# Mutating a minibinder against a Bdellovibrio bacteriovorus RNA-binding protein

Target sequence: MVGKGDGNDVVVIRRNGLGSQVQSGDSDKDPVDVRERVRFVLQEMLSCLVAEPSQTTVRVSVGSKTTLYEIDTVSADFGRIVGSKGRTIESMRCLVAAMCGSAGFRAVLQIKDEARFVRKT

Starting minibinder: NEEEEKKKRDEERRRRRRRRRKAYLEQLIKALEFFRLIFKDIKKRRKKEGKDSKEREERRKAMRRSFKKVMKEIKKIFEDFFDGFKEEEREEQQ

A model of the two together, with the target as the first chain:
Amino acid sequence: MVGKGDGNDVVVIRRNGLGSQVQSGDSDKDPVDVRERVRFVLQEMLSCLVAEPSQTTVRVSVGSKTTLYEIDTVSADFGRIVGSKGRTIESMRCLVAAMCGSAGFRAVLQIKDEARFVRKT
Amino acid sequence: NEEEEKKKRDEERRRRRRRRRKAYLEQLIKALEFFRLIFKDIKKRRKKEGKDSKEREERRKAMRRSFKKVMKEIKKIFEDFFDGFKEEEREEQQ
């Protein structure tokens, strides 16, 4: 059963590997540089989308295999970020995947505490 | 046979290079497409916002600055593709 509007199943990966710190060692590219460029792109786009740019930030969490980008925002801007039928946030997710994929790492984009906002609809 | 094994290695290397180039190009095309769609959506929303022409002009200027910043970063992320493509063309031309 495929639910099109069910975005609440997003898995967050936050832990480092067992007893290790995340180290870049196997990539032809410098993932740290690309990770920050992606964060900057997201922040810049969000600043254009939202009414309160000072209250919308992007946090980066680096896991052993996946980088997590979390959008922290306010309820007034949630709809602006998601867009009509979720098209805006889905476009951002695809953009992040394309940029990070070019550098050889996986990434997930999430809105922090998204379920809190979705319950009102 | 050494000649046959060398041919297989050369063919495998060419196939791997083509697959890598194709995948990288697809990622770039997707990134540019989604970048365009996101800014089109922002531009549409900006038309409805702004109390007077001064506010609308300032928002348009800010959006143009943001568009340029984002484009610059996307180009840097995909820079290896452009540099690698130029090098491969030079080698093939010789």

All structures here were computed, and every effect on binding is a judgment from how a structure prediction model rated the interface, not a measurement.

## Isoleucine 38 to threonine, aspartate 80 to tryptophan

In the binder's first helix, Ile38 nestled among target Met45, Ser91, Met92 and Leu95, while second-helix Asp80 grazed target Lys29. The mutant scored far below the reference, meaning the best design so far, here the starting one. The binder shifted, Thr38 only brushed target Leu49 and Thr88, and Trp80 met target Ala103. A small polar residue probably filled the greasy site poorly, though tryptophan may share the blame.

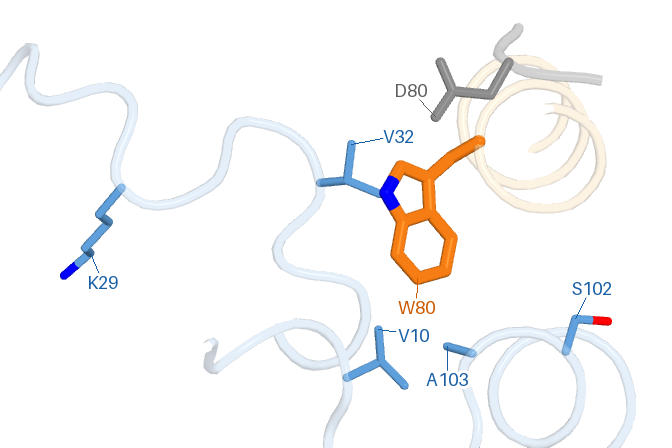
Aspartate 80 to tryptophan near target Lys29 and Ala103, with the old side chain gray, the new one orange and target residues blue. The close-ups each come from a single predicted structure, whose polar contacts are dashed; the text goes by what most predictions agree on, which may be fewer bonds.

## Tyrosine 24 to glutamine, glutamate 73 to aspartate

Binder Tyr24 hydrogen-bonded to target Lys29. Glu73, in the second helix, formed a salt bridge with target Arg37 and lay against Phe40 and Val41. This pair scored far below the reference and could not be placed reliably. Aspartate keeps the charge but is one carbon shorter, so it may have lacked the reach.

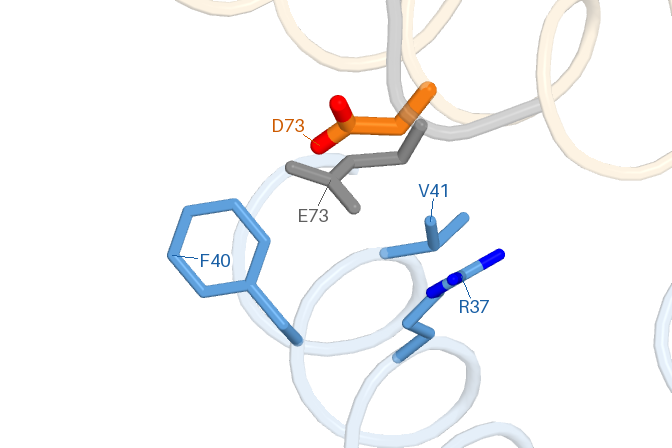
Glutamate 73 to aspartate, with target Arg37, Phe40 and Val41.

## Phenylalanine 35 to leucine, isoleucine 77 to serine

Binder Phe35 rested on target Met45, and Ile77 on target Val34, Arg37 and Met99. The result scored below the reference. Both replacements made only faint contact, and the binder moved, bringing its Ile74 against target Leu95 and Met99. That apparently did not repay the lost hydrophobic surface.

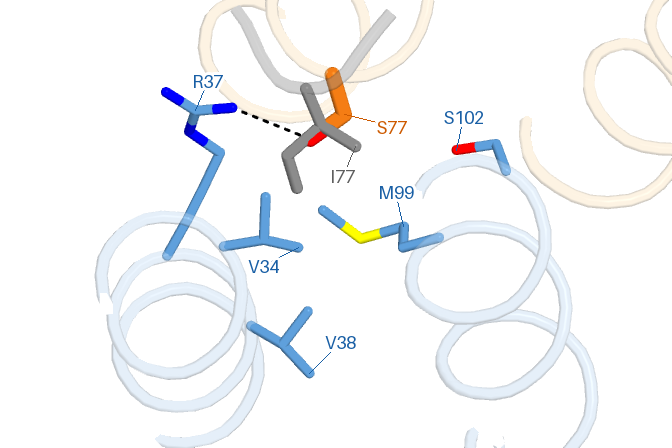
Isoleucine 77 to serine, with target Val34, Arg37 and Met99.

## Aspartate 41 to threonine, isoleucine 42 to tryptophan

Of these first-helix neighbors, Asp41 hydrogen-bonded to target Thr88 and Ile42 leaned on target Cys48 and Leu49. The mutant scored far below the reference, with no dependable binding arrangement. Tryptophan may have been too bulky, or threonine unable to keep the hydrogen bond.

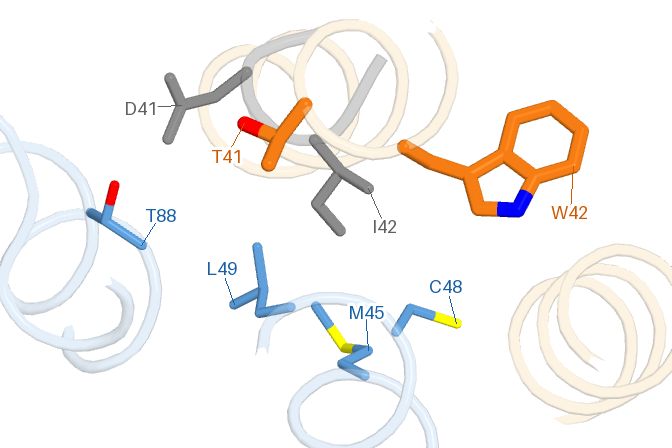
Aspartate 41 to threonine and isoleucine 42 to tryptophan, with target Cys48, Leu49 and Thr88.

## Glutamine 27 to tryptophan, isoleucine 42 to valine

Binder Gln27 skimmed target Ala97 and Ala98, and Ile42 covered target Cys48 and Leu49. Together the mutations scored far below the reference. Trp27 reached target Ala98 and Met99, but Val42 hardly met Cys48, and the shifted binder lost Ile38's contacts with target Met45 and Ser91. The new ring's contacts seemingly came at the core's expense.

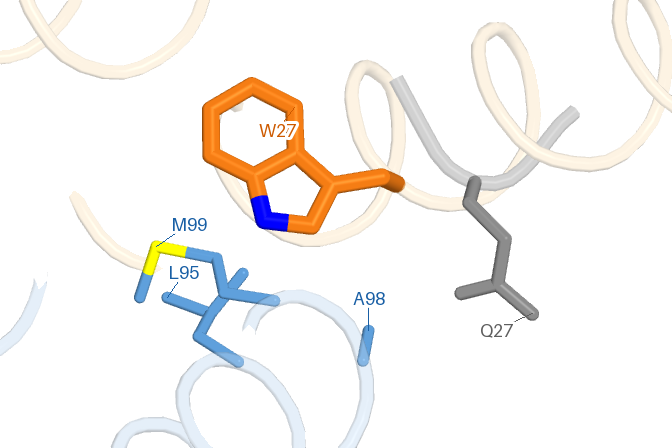
An overlay of glutamine 27 to tryptophan, with target Leu95, Ala98 and Met99.

## Lysine 76 to glutamate, phenylalanine 78 to serine

In the second helix, Lys76 lay against target Arg37 despite their like charges, and Phe78 covered target Met99 and Ser102. This mutant scored far below the reference. Glu76 did form a salt bridge with Arg37, but Ser78 kept only slight contact and the binder slid. Losing the ring probably outweighed the better charge pairing.

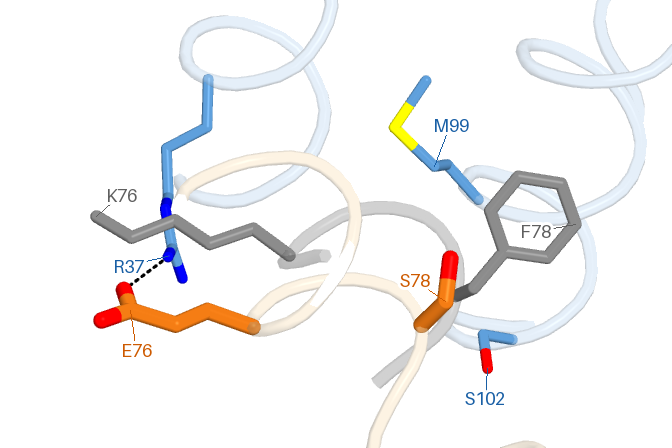
An overlay of lysine 76 to glutamate and phenylalanine 78 to serine, with target Arg37, Met99 and Ser102.

## Isoleucine 77 to valine, phenylalanine 78 to tryptophan

Binder Ile77 and Phe78 shared target Met99, with Ile77 also reaching Val34 and Arg37, and Phe78 reaching Ser102. The combination scored below the reference. Trp78 added target Ala98 and a hydrogen bond to Ser102, while Val77 lost Val34. That gap may have mattered, but the contacts do not clearly explain the drop.

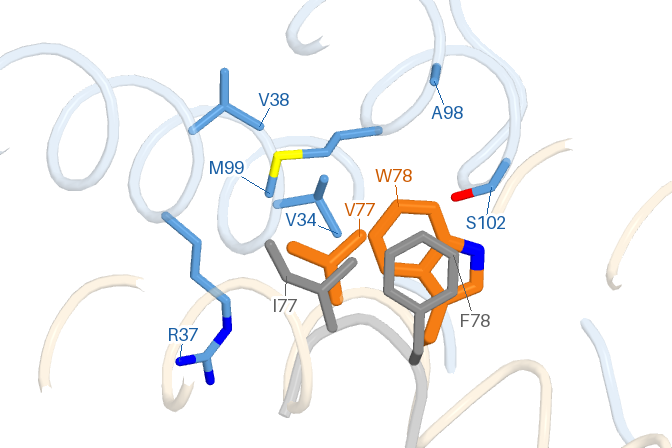
Isoleucine 77 to valine and phenylalanine 78 to tryptophan, with target Val34, Ala98, Met99 and Ser102.

## Aspartate 41 to asparagine, glutamate 73 to aspartate

Binder Asp41 supplied a hydrogen bond to target Thr88, and Glu73 a salt bridge to target Arg37. The mutant scored far below the reference and its placement was uncertain. Both mutants carrying Asp73 had now fared this way, suggesting that length mattered there, although neither isolated it.

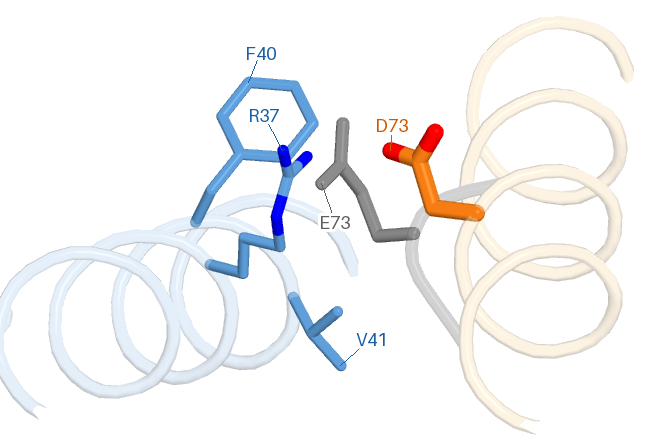
An overlay of glutamate 73 to aspartate, with target Arg37, Phe40 and Val41.

## Glutamine 27 to histidine, isoleucine 74 to tyrosine

Both binder residues made light contact, Gln27 with target Ala97 and Ala98, and Ile74 with target Leu95 and Met99. Their replacement scored far below the reference. No trustworthy complex emerged, perhaps because rigid rings crowded the target helix. Light contact need not mean spare room.

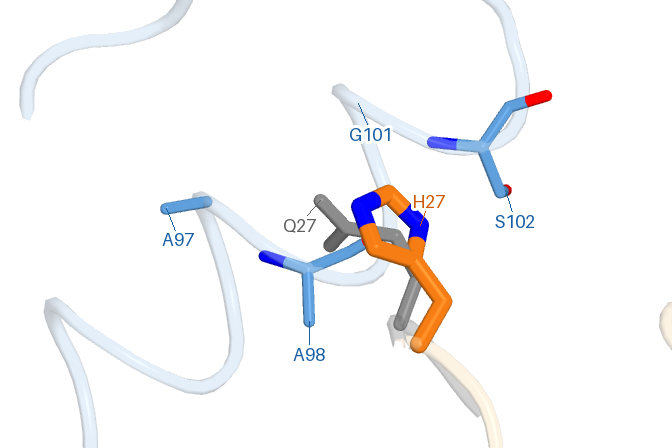
An overlay of glutamine 27 to histidine, with target Ala97, Ala98 and Ser102.

## Glutamine 27 to phenylalanine, lysine 76 to glutamine

Binder Gln27 sat at the edge of target Ala97 and Ala98, and Lys76 beside target Arg37. This design scored far below the reference, without a credible docked position. Removing a charge repulsion should be benign, so I suspect another ring at position 27, though the lysine's packing may also have counted.

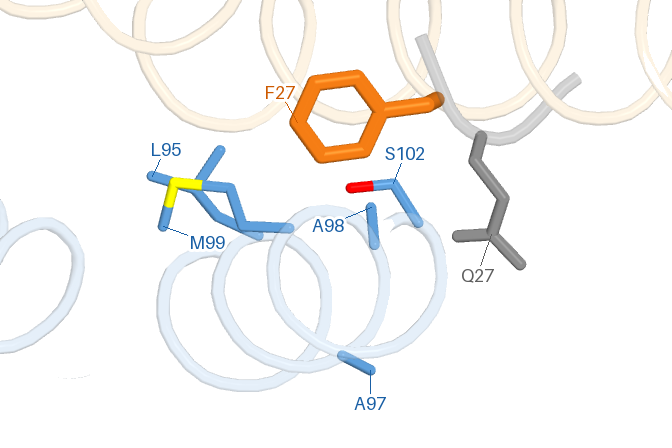
An overlay of glutamine 27 to phenylalanine, with target Ala97, Ala98 and Met99.

## Arginine 46 to methionine, serine 66 to alanine

First-helix Arg46 hydrogen-bonded to the backbone of target Cys48, and second-helix Ser66 to target Glu44. The mutant scored above the reference and replaced it. Both hydrogen bonds disappeared, with Met46 and Ala66 just brushing Cys48, and Ala66 also Glu44. Elsewhere, binder Gln27 gained target Gly101 and a hydrogen bond to the Ser102 backbone, and binder Arg45 gained target Leu49. Alanine favors helices and methionine suits nonpolar surroundings, so the binder may have seated better, but neither mutation can be credited alone.

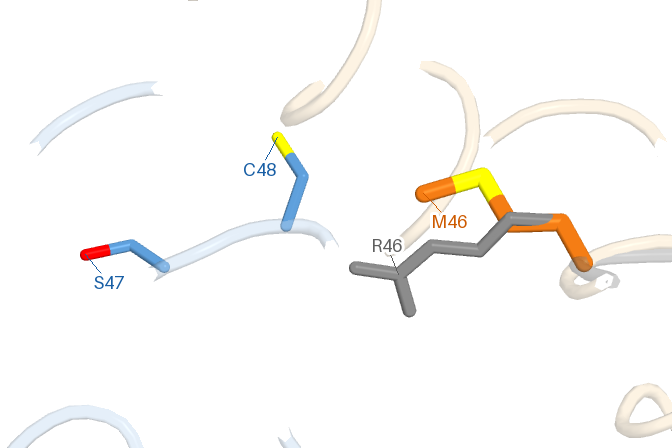
Arginine 46 to methionine, with target Ser47 and Cys48.

## Glutamine 27 to valine, phenylalanine 78 to valine

In the new reference, Gln27 touched target Gly101 and bonded to the Ser102 backbone, while Phe78 lay on target Met99 and Ser102. The double valine scored far below it. Val27 met target Ala98 and Met99, Val78 had no consistent partner, and the displaced binder pulled Phe34 off target Cys94 and Leu95. Losing both a hydrogen bond and a ring probably loosened this end.

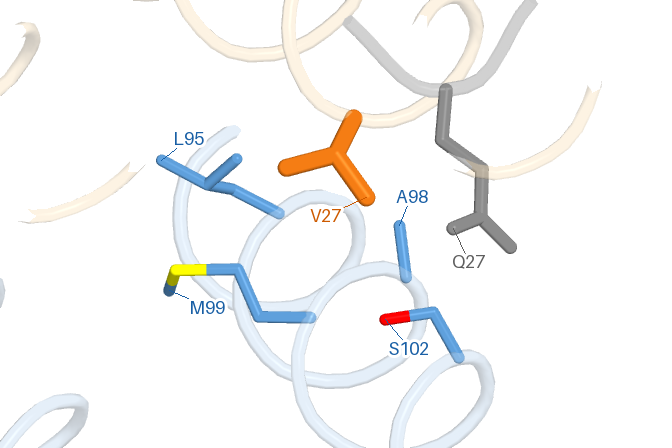
An overlay of glutamine 27 to valine, with target Ala98, Met99 and Ser102.

## Glutamate 49 to proline, phenylalanine 78 to leucine

Glu49, in the loop between the binder's helices, paired with target Arg80, and Phe78 contacted target Met99 and Ser102. The mutant scored far below the reference and was not docked convincingly. Proline removes the charge and restricts the backbone, while leucine lacks a flat ring, and either could have hurt.

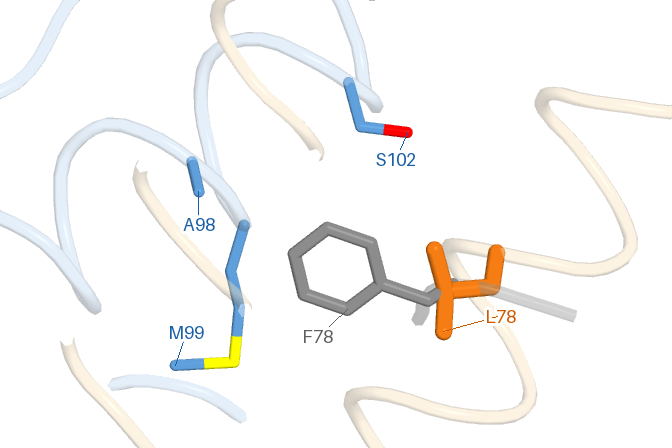
Phenylalanine 78 to leucine, with target Ala98, Met99 and Ser102.

## Tyrosine 24 to glutamine, aspartate 41 to histidine

Binder Tyr24 now only grazed target Ser102, while Asp41 still bonded to target Thr88. This pair scored far below the reference, leaving the binding mode unresolved. Threonine, asparagine and histidine at 41 had all appeared in such mutants, hinting that the carboxylate mattered, though each came with another mutation.

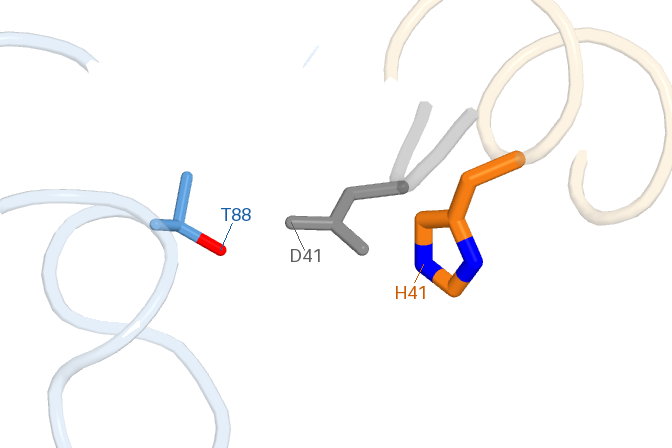
An overlay of aspartate 41 to histidine, with target Thr88.

## Lysine 30 to serine, valine 70 to proline

Binder Lys30 lightly touched target Ala98, and second-helix Val70 sat against target Val41. The outcome was a design that scored far below the reference and had no reliable placement. Proline lacks the backbone NH that a helix needs, so a distorted second helix was the likeliest cause.

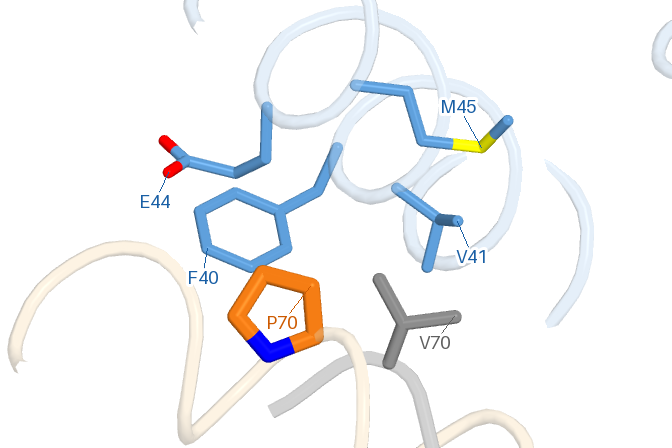
Valine 70 to proline, with target Phe40, Val41, Glu44 and Met45.

## Glutamine 27 to asparagine, phenylalanine 81 to valine

Binder Gln27 engaged target Gly101 and Ser102, whereas second-helix Phe81 had no lasting contact. The mutant scored above the reference and took its place, keeping Met46 and Ala66. Asn27 hydrogen-bonded to the backbone of target Val11 and touched Ala98 and Ser102, while Val81 settled against target Ser102 and Ala103. Binder Arg20 and Ala23 also gained the target loop, both at Ile13 and Ala23 at Val11 too. The two smaller side chains may together have let that loop approach.

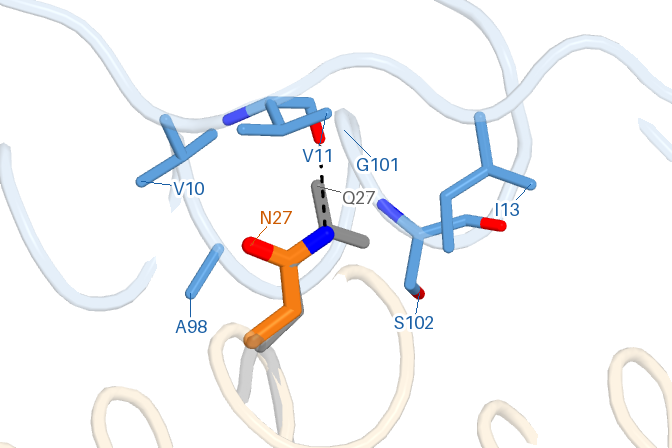
An overlay of glutamine 27 to asparagine, with target Val11, Ile13, Ala98 and Ser102.

## Asparagine 27 to tyrosine, lysine 30 to methionine

Binder Asn27 linked target Val11 with Ala98 and Ser102, and Lys30 skimmed target Val10 and Ala98. These mutations scored far below the reference. Tyr27 kept only Ala98, Met30 met target Cys94, and the binder shifted, losing the loop contacts of Arg20 and Ala23. Bulk at 27 plausibly disrupted the fit, consistent with the earlier rings there.

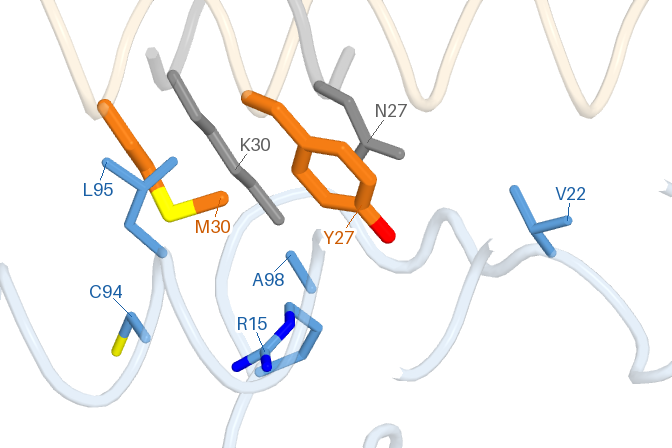
An overlay of asparagine 27 to tyrosine and lysine 30 to methionine, with target Cys94, Leu95 and Ala98.

## Phenylalanine 78 to leucine, glutamate 92 to valine

Binder Phe78 still covered target Met99 and Ser102, and Glu92, near the C-terminus, touched target Leu18. The mutant scored far below the reference, and its position on the target was doubtful. Leu78 had given the same result with a different partner, which made the missing ring the stronger suspect.

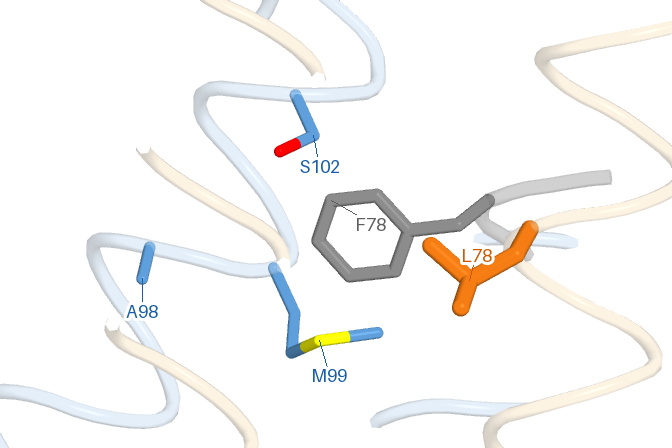
Phenylalanine 78 to leucine, with target Ala98, Met99 and Ser102.

## Arginine 45 to glutamine, phenylalanine 85 to tyrosine

Binder Arg45 lay along target Leu49 and Arg80, hydrogen-bonding to Thr88 and the Arg80 backbone. Phe85 rested on target Ile13. This mutant scored about level with the reference, which was retained. Gln45 kept only glancing contacts, Tyr85 still met Ile13, and binder Asn27 and Val70 gained a hydrogen bond to target Ser102 and contact with target Met45, respectively. Either Arg45's bonds were dispensable or these gains offset them.

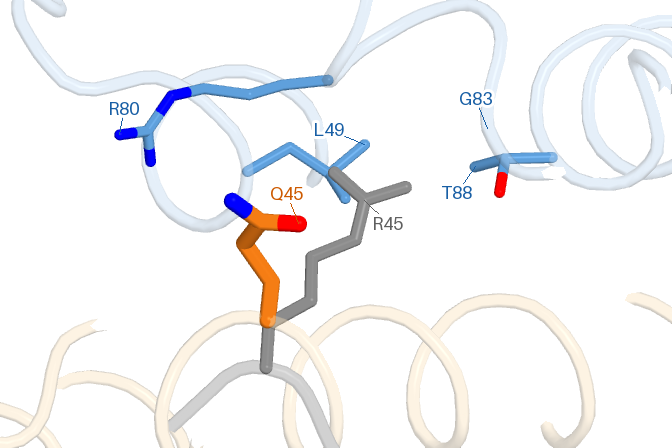
Arginine 45 to glutamine, with target Leu49, Arg80 and Thr88.

## What the predictions favor on this target

The best design carried arginine 46 to methionine, serine 66 to alanine, glutamine 27 to asparagine and phenylalanine 81 to valine. It scored far above the start, with a confidently predicted interface.

Final minibinder: NEEEEKKKRDEERRRRRRRRRKAYLENLIKALEFFRLIFKDIKKRMKKEGKDSKEREERRKAMRRAFKKVMKEIKKIFEDVFDGFKEEEREEQQ

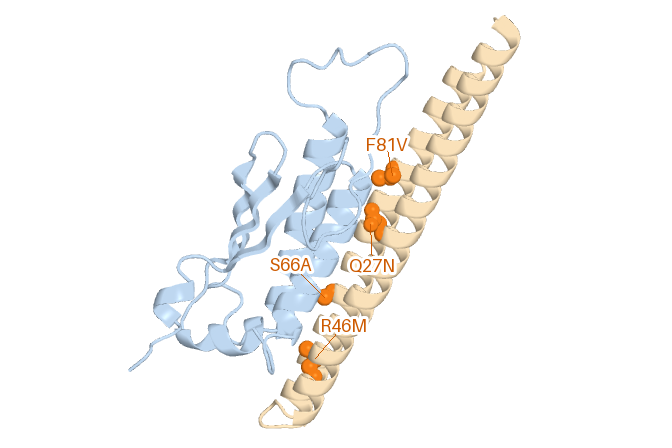
The final complex, with the target pale blue, the binder pale orange and side chains that differ from the start as orange spheres.

The predictions favored a hydrophobic core against the target's helices: binder Phe34, Ile38, Phe39 and Ile42 over target Met45, Cys48, Leu49, Met92 and Leu95, with binder Val70 on target Val41, and Ile77 and Phe78 on target Met99. Around it, they favored keeping binder Asp41 for target Thr88 and the full-length Glu73 for target Arg37. Binder Glu49, Lys69 and Glu88 added salt bridges to target Arg80, Glu44 and Arg15.

Near the target's Val11 and Ile13 loop, a short polar amide at binder position 27 and a small hydrophobe at 81 did best. Nonpolar residues suited 46 and 66, while the arginine at 45 appeared replaceable.

Since mutations always came in pairs, single-position lessons remain inferences. The predictions argued against rings at 27, shrinking 38, 77 or 78, resizing 42, shortening 73, replacing Asp41, and proline at 49 or 70. New contacts did not pay when the hydrophobic core slipped out of place.